Engineer: The target is a bacterial Rieske domain-containing protein, and the site mixes greasy side chains with charged ones and exposed backbone. How does a binder cover the first kind while giving the polar groups partners?

The target sequence is MGSYVKVGSEGDVALGTVKCVRTGDRRIALFNERGTLVAYDDACTHVGGPLSEGLCEDGTITCLWHGAKFRIADGEPLTPPAGGKLRGYPVRVHAGVIEIEIDP

The starting design, an 84-residue minibinder, is MSERELRRAGRRIERLARAETEASYAELWRIFYRIRDEFFAAYAAGEHESPRGRLQRRLLHALVRVLEPLGTRLEYRRHGLPPQ

Predicted complex (target, then binder):
């Protein structure tokens, strides 16, 4: 069973940006896509480059290692060498706190 | 590259992007790869949020924005097509 864990506070991720947050040993890329918070593993599906360091623009995130590009709304790969769809996590804002649901 | 060298690279990137030639495109790629390699060495060392690391990242973002459209415009020129 998954559980929601705190990763930040409401307002921490500006519109159209990405922030790396951590929970335990996991690195999570937390996006604010048009007012909706979306969370994925920070590791690019190619060879693990940090998505949160990439260019977040026009609804896409481009990894700086080899240029893999993903659609932020659903994690679909848009360009090679993306290795597959990004693994997502449900996100909620609860009492001013940003939480994500982590699978056990 | 030092912070001073990176600021100079930033100004050079702007000039090269405006030039819109095959040579400027090739040089922009060389600058991209050098800054990328140094940034990810800094990332591995936990130094990517230093003033130098933040500048490296900012320049890499600028280069990503420039390179794809410039490549497309140059490709259209090689085939005699109007720029998009």
């Amino acid at each position: 069973m998954g559980s929601y864990v705190k990763v930040g506070s409401e307002g921490d991720v500006a519109l159209g940006t990405v922030k790396c947050v951590r929970t335990g040993d996991r690195r999570i890329a937390l996006f604010n896509e048009r007012g909706t918070l979306v969370a994925y593993d920070d590791a690019c599906t190619h060879v693990g480059g940090p998505l949160s360091e990439g260019l977040c623009e026009d609804g896409t995130i481009t990894c700086l290692w080899h240029g893999a590009k993903f659609r932020i709304a659903d994690g679909e790969p848009l360009t090679p060498p993306a290795g597959g769809k990004l693994r997502g996590y449900p996100v909620r804002v609860h009492a001013g706190v940003i939480e994500i649901e982590i699978d056990p | 590259m030092s912070e001073r060298e990176l600021r100079r690279a930033g100004r050079r990137i702007e000039r090269l992007a405006r030039a819109e030639t095959e040579a400027s495109y090739a040089e922009l790629w060389r600058i991209f790869y050098r800054i990328r390699d140094e940034f990810f060495a800094a990332y591995a060392a936990g130094e990517h949020e230093s003033p130098r690391g933040r500048l490296q990242r900012r320049l890499l973002h600028a280069l990503v924005r420039v390179l794809e459209p410039l490549g497309t415009r140059l490709e259209y020129r090689r085939h005699g097509l109007p720029p998009q």

Analyst: It uses its second and third helices. Every structure and binding effect discussed here is computed, not measured.

Engineer: Take F40M with R57K. Binder F40 rests on target P50, L64 and W65, and binder R57 forms a salt bridge with target E53.

Analyst: The pair is expected to help, making this the best design so far. K57 keeps the bridge. M40 touches only target W65, which binder F39 and Y43 now also reach. Flexible methionine may let them settle, though neither mutation is tested alone.

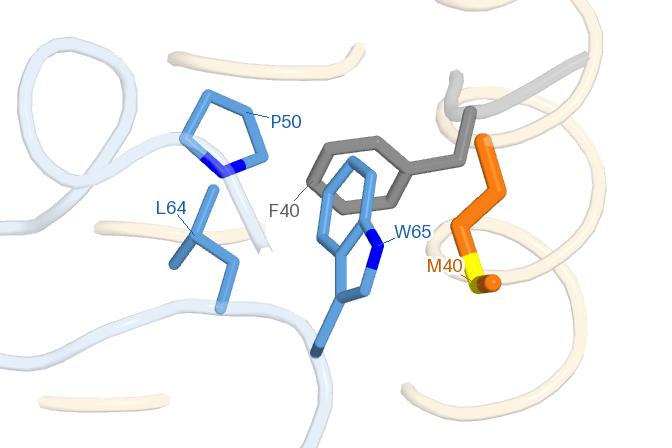
F40M beside target P50, L64 and W65, with the old side chain gray, the new one orange and target residues blue. Only one of the repeated predictions is pictured each time, with dashes for its possible hydrogen bonds; the text follows the consensus of the predictions, so the two can differ.

Engineer: On that background, what about K57R with H61Y? K57 pairs with target E53. H61 hydrogen-bonds to the backbone of target E53 and G54 and lies against G54, L55 and L64.

Analyst: This variant underperforms badly in silico, with no reliable pose. Arginine was tolerated in the starting design, so the bulky tyrosine is the likelier cause.

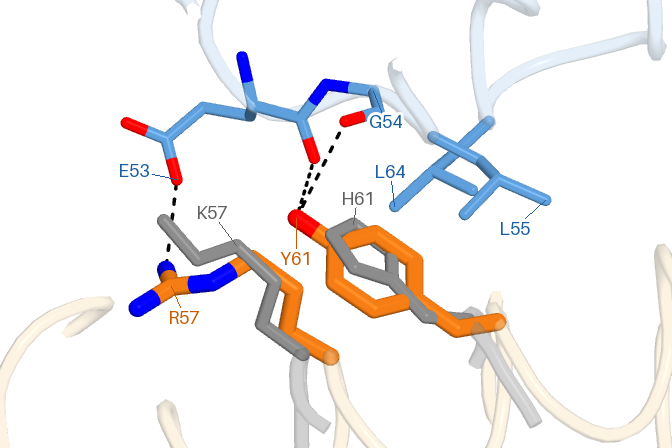
H61Y and K57R near target E53, G54, L55 and L64.

Engineer: And F39M with E68Q? F39 sits against target E53 and W65, while E68 bridges to target K69.

Analyst: Expect a much weaker binder. M39 shifts to target L64, Q68 hardly reaches K69, and binder Y43 and V64 lose target W65 and T62, respectively. Losing either the ring or the charge could be responsible.

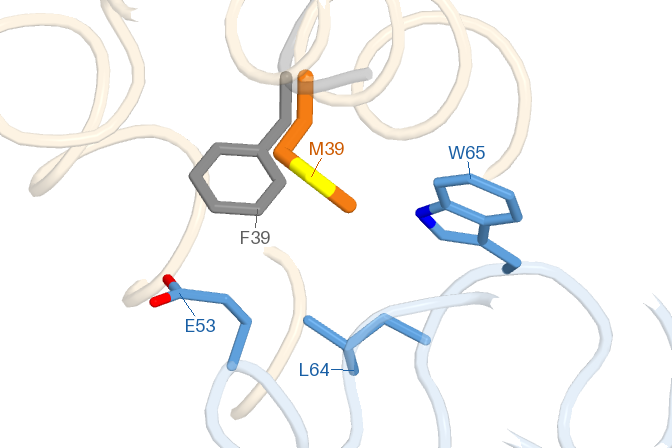
F39M with target E53, L64 and W65.

Engineer: What about R36N with E49A? R36 hydrogen-bonds to the backbone of target W65, and E49 lies near the like-charged target E53.

Analyst: They are expected to hurt greatly. N36 only grazes target L64 and W65, A49 has no lasting contact, and binder F39 loses W65. The lost hydrogen bond probably outweighs any relief from repulsion.

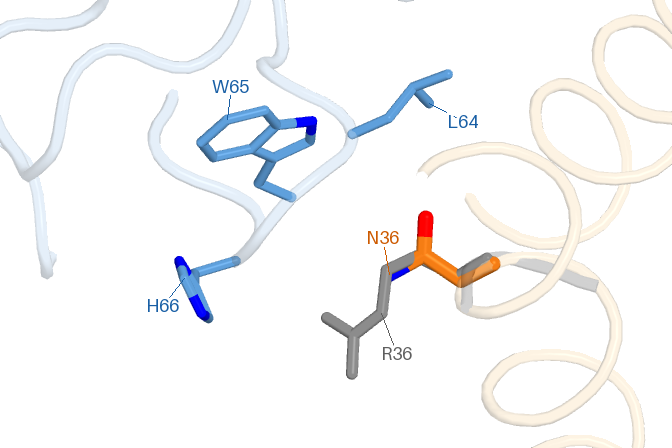
R36N near target L64, W65 and H66.

Engineer: Consider H61M with R65K. H61 holds the target backbone, while R65 lies on target L55 and bridges to E57.

Analyst: The variant falls far behind in silico, and its placement is uncertain. Methionine cannot replace histidine's side-chain hydrogen bonds, a plausible cause, though lysine may contribute.

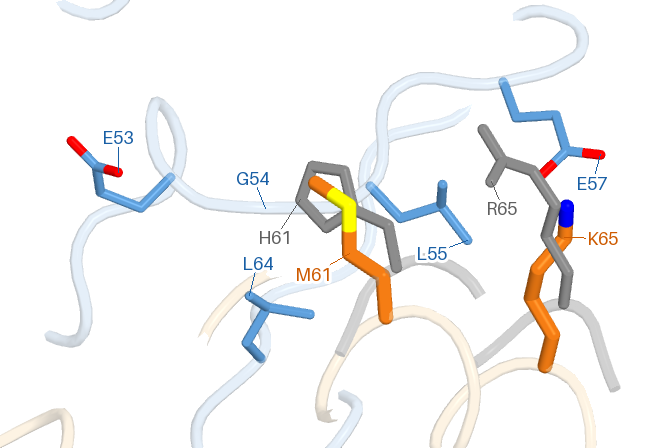
H61M and R65K among target E53, G54, L55, E57 and L64.

Engineer: How does L60I fare? L60 touches target L64.

Analyst: It is expected to hurt considerably. I60 still touches that leucine, but binder F39 and Y43 lose target W65. Branching next to the helix backbone may disturb the surrounding fit.

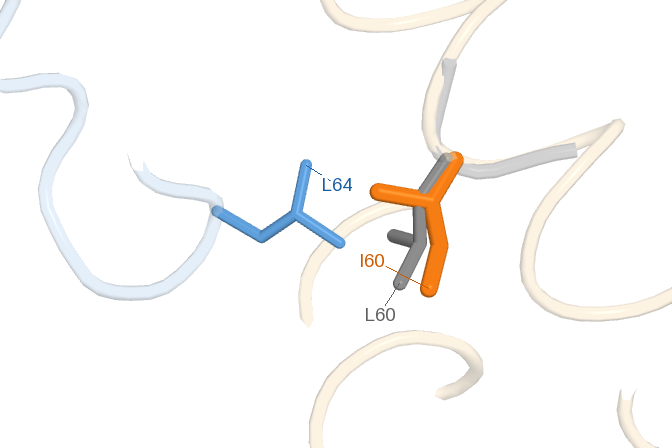
L60I beside target L64.

Engineer: What of R36W with F39Y? R36 bonds to the backbone of target W65, and F39 contacts target W65 and E53.

Analyst: A far weaker binder is expected, and no dependable pose emerges. The enlarged side chains may crowd that tryptophan.

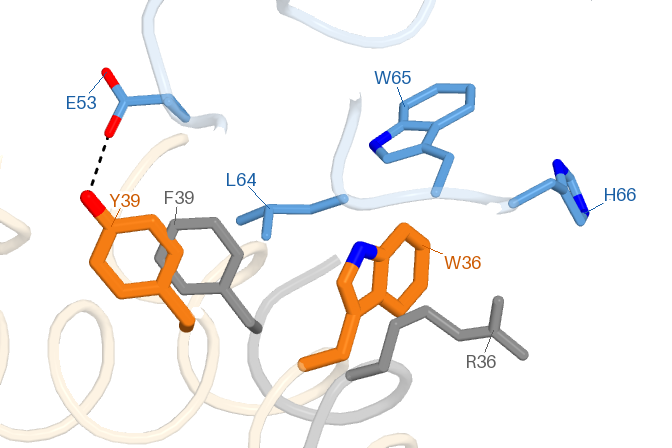
R36W and F39Y near target E53, L64, W65 and H66.

Engineer: Suppose we take H48F with E68G. Loop residue H48 just brushes target E53, and E68 pairs with target K69.

Analyst: That underperforms in silico. F48 settles on target E53 and binder E49 is no longer near it, but G68 makes no steady contact. Glycine removes the salt bridge and tends to loosen helices, which may outweigh those gains.

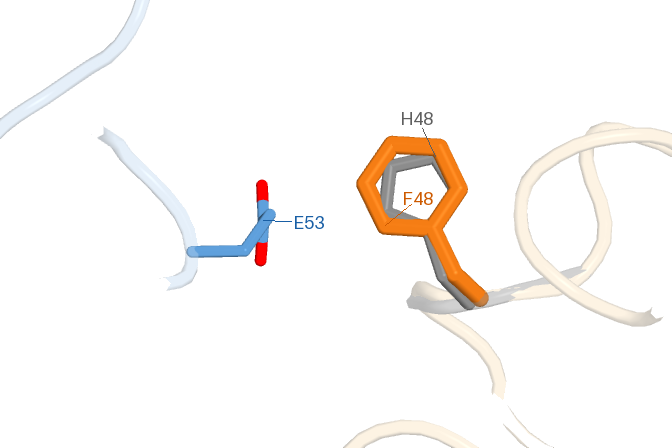
H48F beside target E53.

Engineer: And R36I with H61M? R36 bonds to the backbone of target W65, and H61 to that of target E53 and G54.

Analyst: These mutations are expected to hurt severely, leaving no trustworthy pose. Neither new side chain can supply those hydrogen bonds, which is the likely problem.

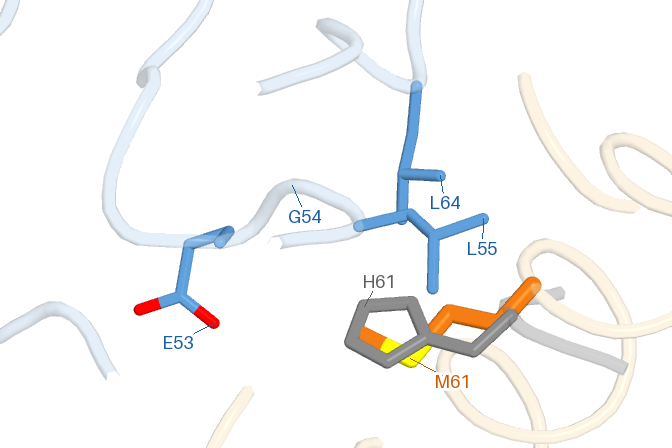
H61M with target E53, G54, L55 and L64.

Engineer: What does H61Y do alone, given histidine's backbone bonds and its contacts with target G54, L55 and L64?

Analyst: It underperforms by a wide margin in silico. Y61 makes the same set of contacts, so they don't explain the result. The larger ring may simply fit less comfortably.

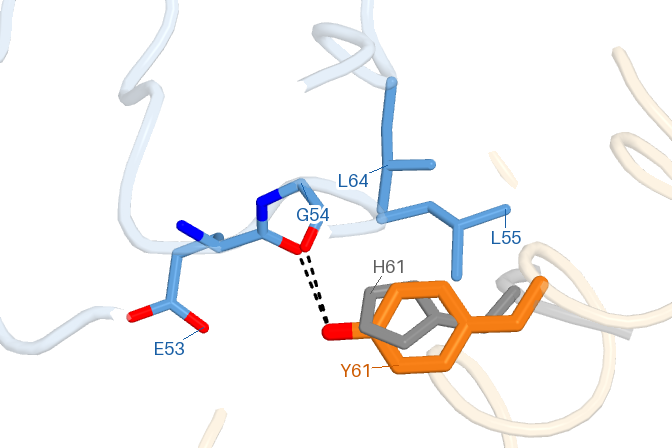
H61Y against target E53, G54, L55 and L64.

Engineer: Take Y43V with H48N. Y43 hydrogen-bonds to target R27 and covers P50, E53 and W65. H48 only skims target E53.

Analyst: The expectation is a weaker binder. N48 gains a hydrogen bond to target E53, but V43 scarcely reaches that residue, and binder F39 trades target W65 for L64. One new bond apparently cannot replace tyrosine's broad coverage.

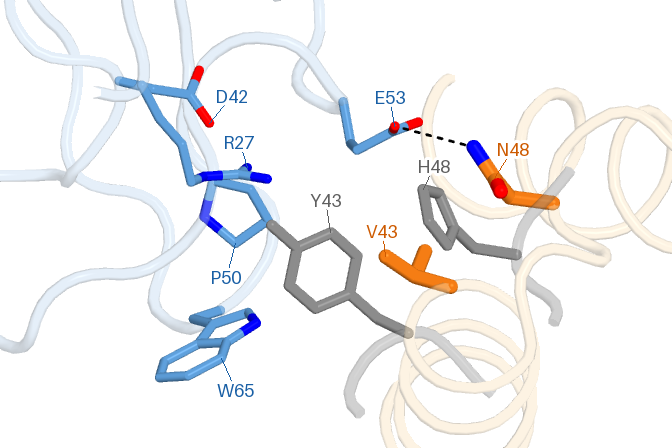
Y43V and H48N near target R27, D42, P50, E53 and W65.

Engineer: How about R36T with R65V? R36 bonds to the backbone of target W65, and R65 spans target L55 and E57.

Analyst: Together they are expected to hurt a great deal. T36 touches target W65 without the hydrogen bond, V65 hardly meets L55 or E57, and binder F39 loses W65. Both replacements seem too short.

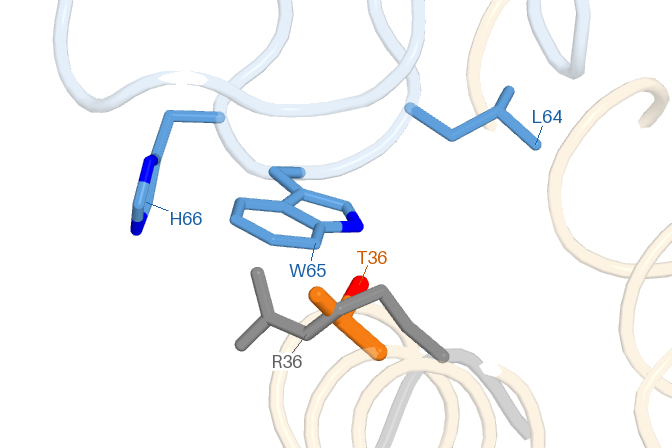
R36T near target L64, W65 and H66.

Engineer: And E49Y with R65K? E49 sits near target E53, and R65 lies on target L55 and pairs with E57.

Analyst: This one underperforms in silico. Y49 makes only glancing contact with target E53, while K65 keeps both the packing and the bridge. The contacts offer no clear explanation.

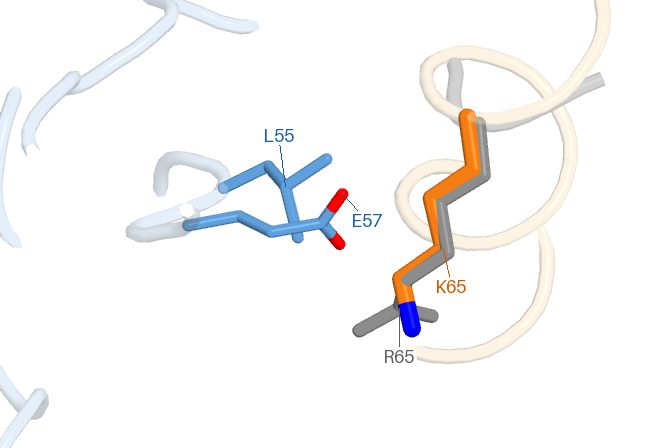
R65K with target L55 and E57.

Engineer: What about L60M with R65I? L60 meets target L64, and R65 engages target L55 and E57.

Analyst: That is expected to be a much weaker binder. M60 keeps target L64 and I65 keeps L55, but the bridge is gone. Binder F39 and Y43 also lose target W65, and binder V64 loses T62. Losing W65 echoes L60I, suggesting that leucine's shape matters.

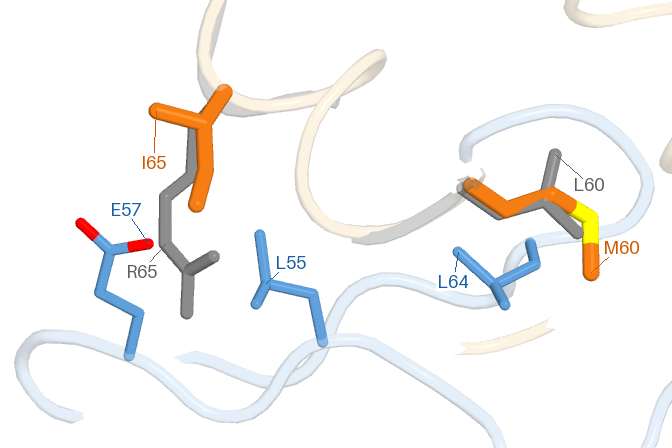
R65I and L60M near target L55, E57 and L64.

Engineer: What happens with K57L? K57 lies against target E53 and pairs with its charge.

Analyst: It is expected to hurt sharply, and the binder finds no convincing pose. Leucine presumably covers the carboxylate without compensating it, as lysine and arginine can.

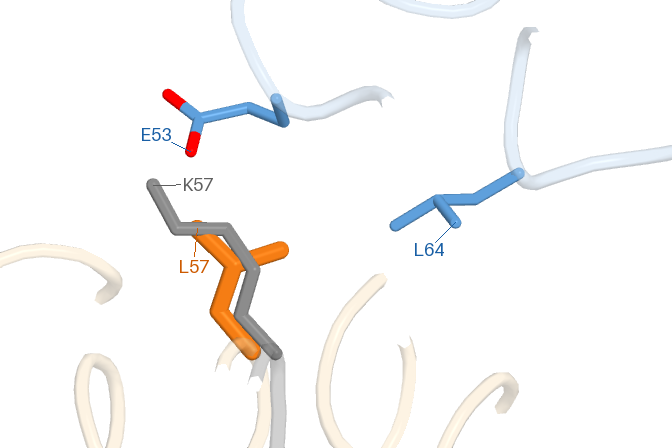
K57L near target E53 and L64.

Engineer: And F39L? F39 rests on target E53 and W65.

Analyst: In silico it underperforms heavily, with no well-defined pose. Leucine is hydrophobic too, so phenylalanine's size and flat face probably matter.

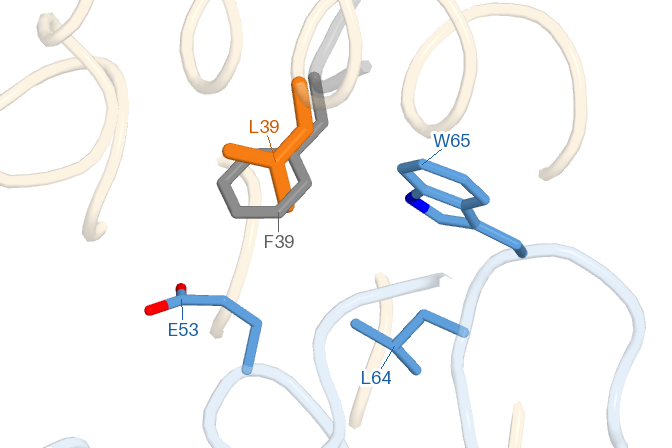
F39L with target E53, L64 and W65.

Engineer: What about F32Y? F32, on the second helix, makes only faint contact with target L64.

Analyst: It outperforms the best design so far in silico and is carried forward. Y32 hydrogen-bonds to the backbone of target L64. The added hydroxyl likely turns a marginal contact into an anchor while keeping the ring.

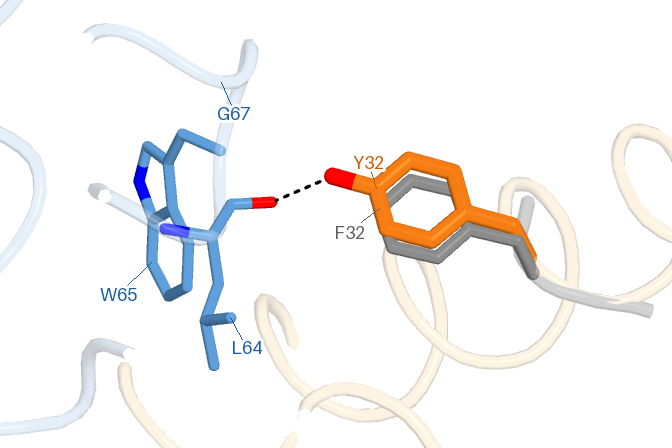
F32Y beside target L64, W65 and G67.

Engineer: Which design is best overall?

Analyst: The one with F32Y, F40M and R57K. It has a confidently predicted interface and is expected to be a much stronger binder than the starting design.

Its sequence is MSERELRRAGRRIERLARAETEASYAELWRIYYRIRDEFMAAYAAGEHESPRGRLQKRLLHALVRVLEPLGTRLEYRRHGLPPQ

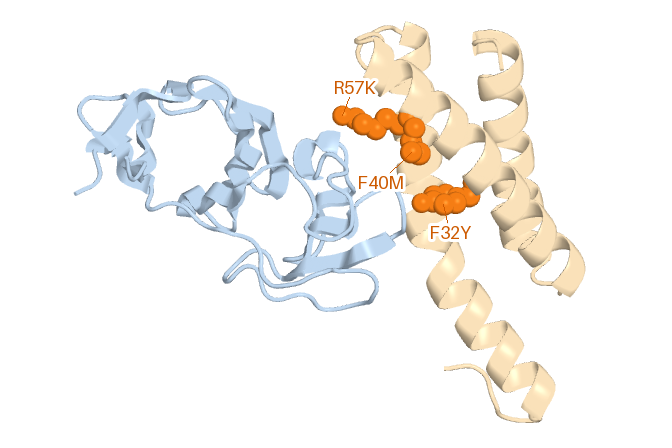
The final complex, with the target pale blue, the binder pale orange and side chains that differ from the start as orange spheres.

Engineer: So what does this target want?

Analyst: The predictions favor hydrogen bonds to its exposed backbone: binder Y32 to target L64, R36 to W65, and H61 to E53 and G54. Around target L64 and W65, they favor closely fitted packing from binder F39, M40, Y43 and L60, with Y43 also bonding to target R27. Binder V64 covers target L55 and T62.

They also favor opposite charges: binder K57 for target E53, R65 for target E57, and E68 for target K69. The cases for R36, M40, Y43, R65 and E68, and for lysine over arginine at 57, rest on paired mutations and are less certain.

The predictions argue against removing these polar partners, enlarging binder H61, or treating hydrophobic residues at binder positions 39 and 60 as interchangeable. Even a mutation that keeps its own contacts can be expected to hurt.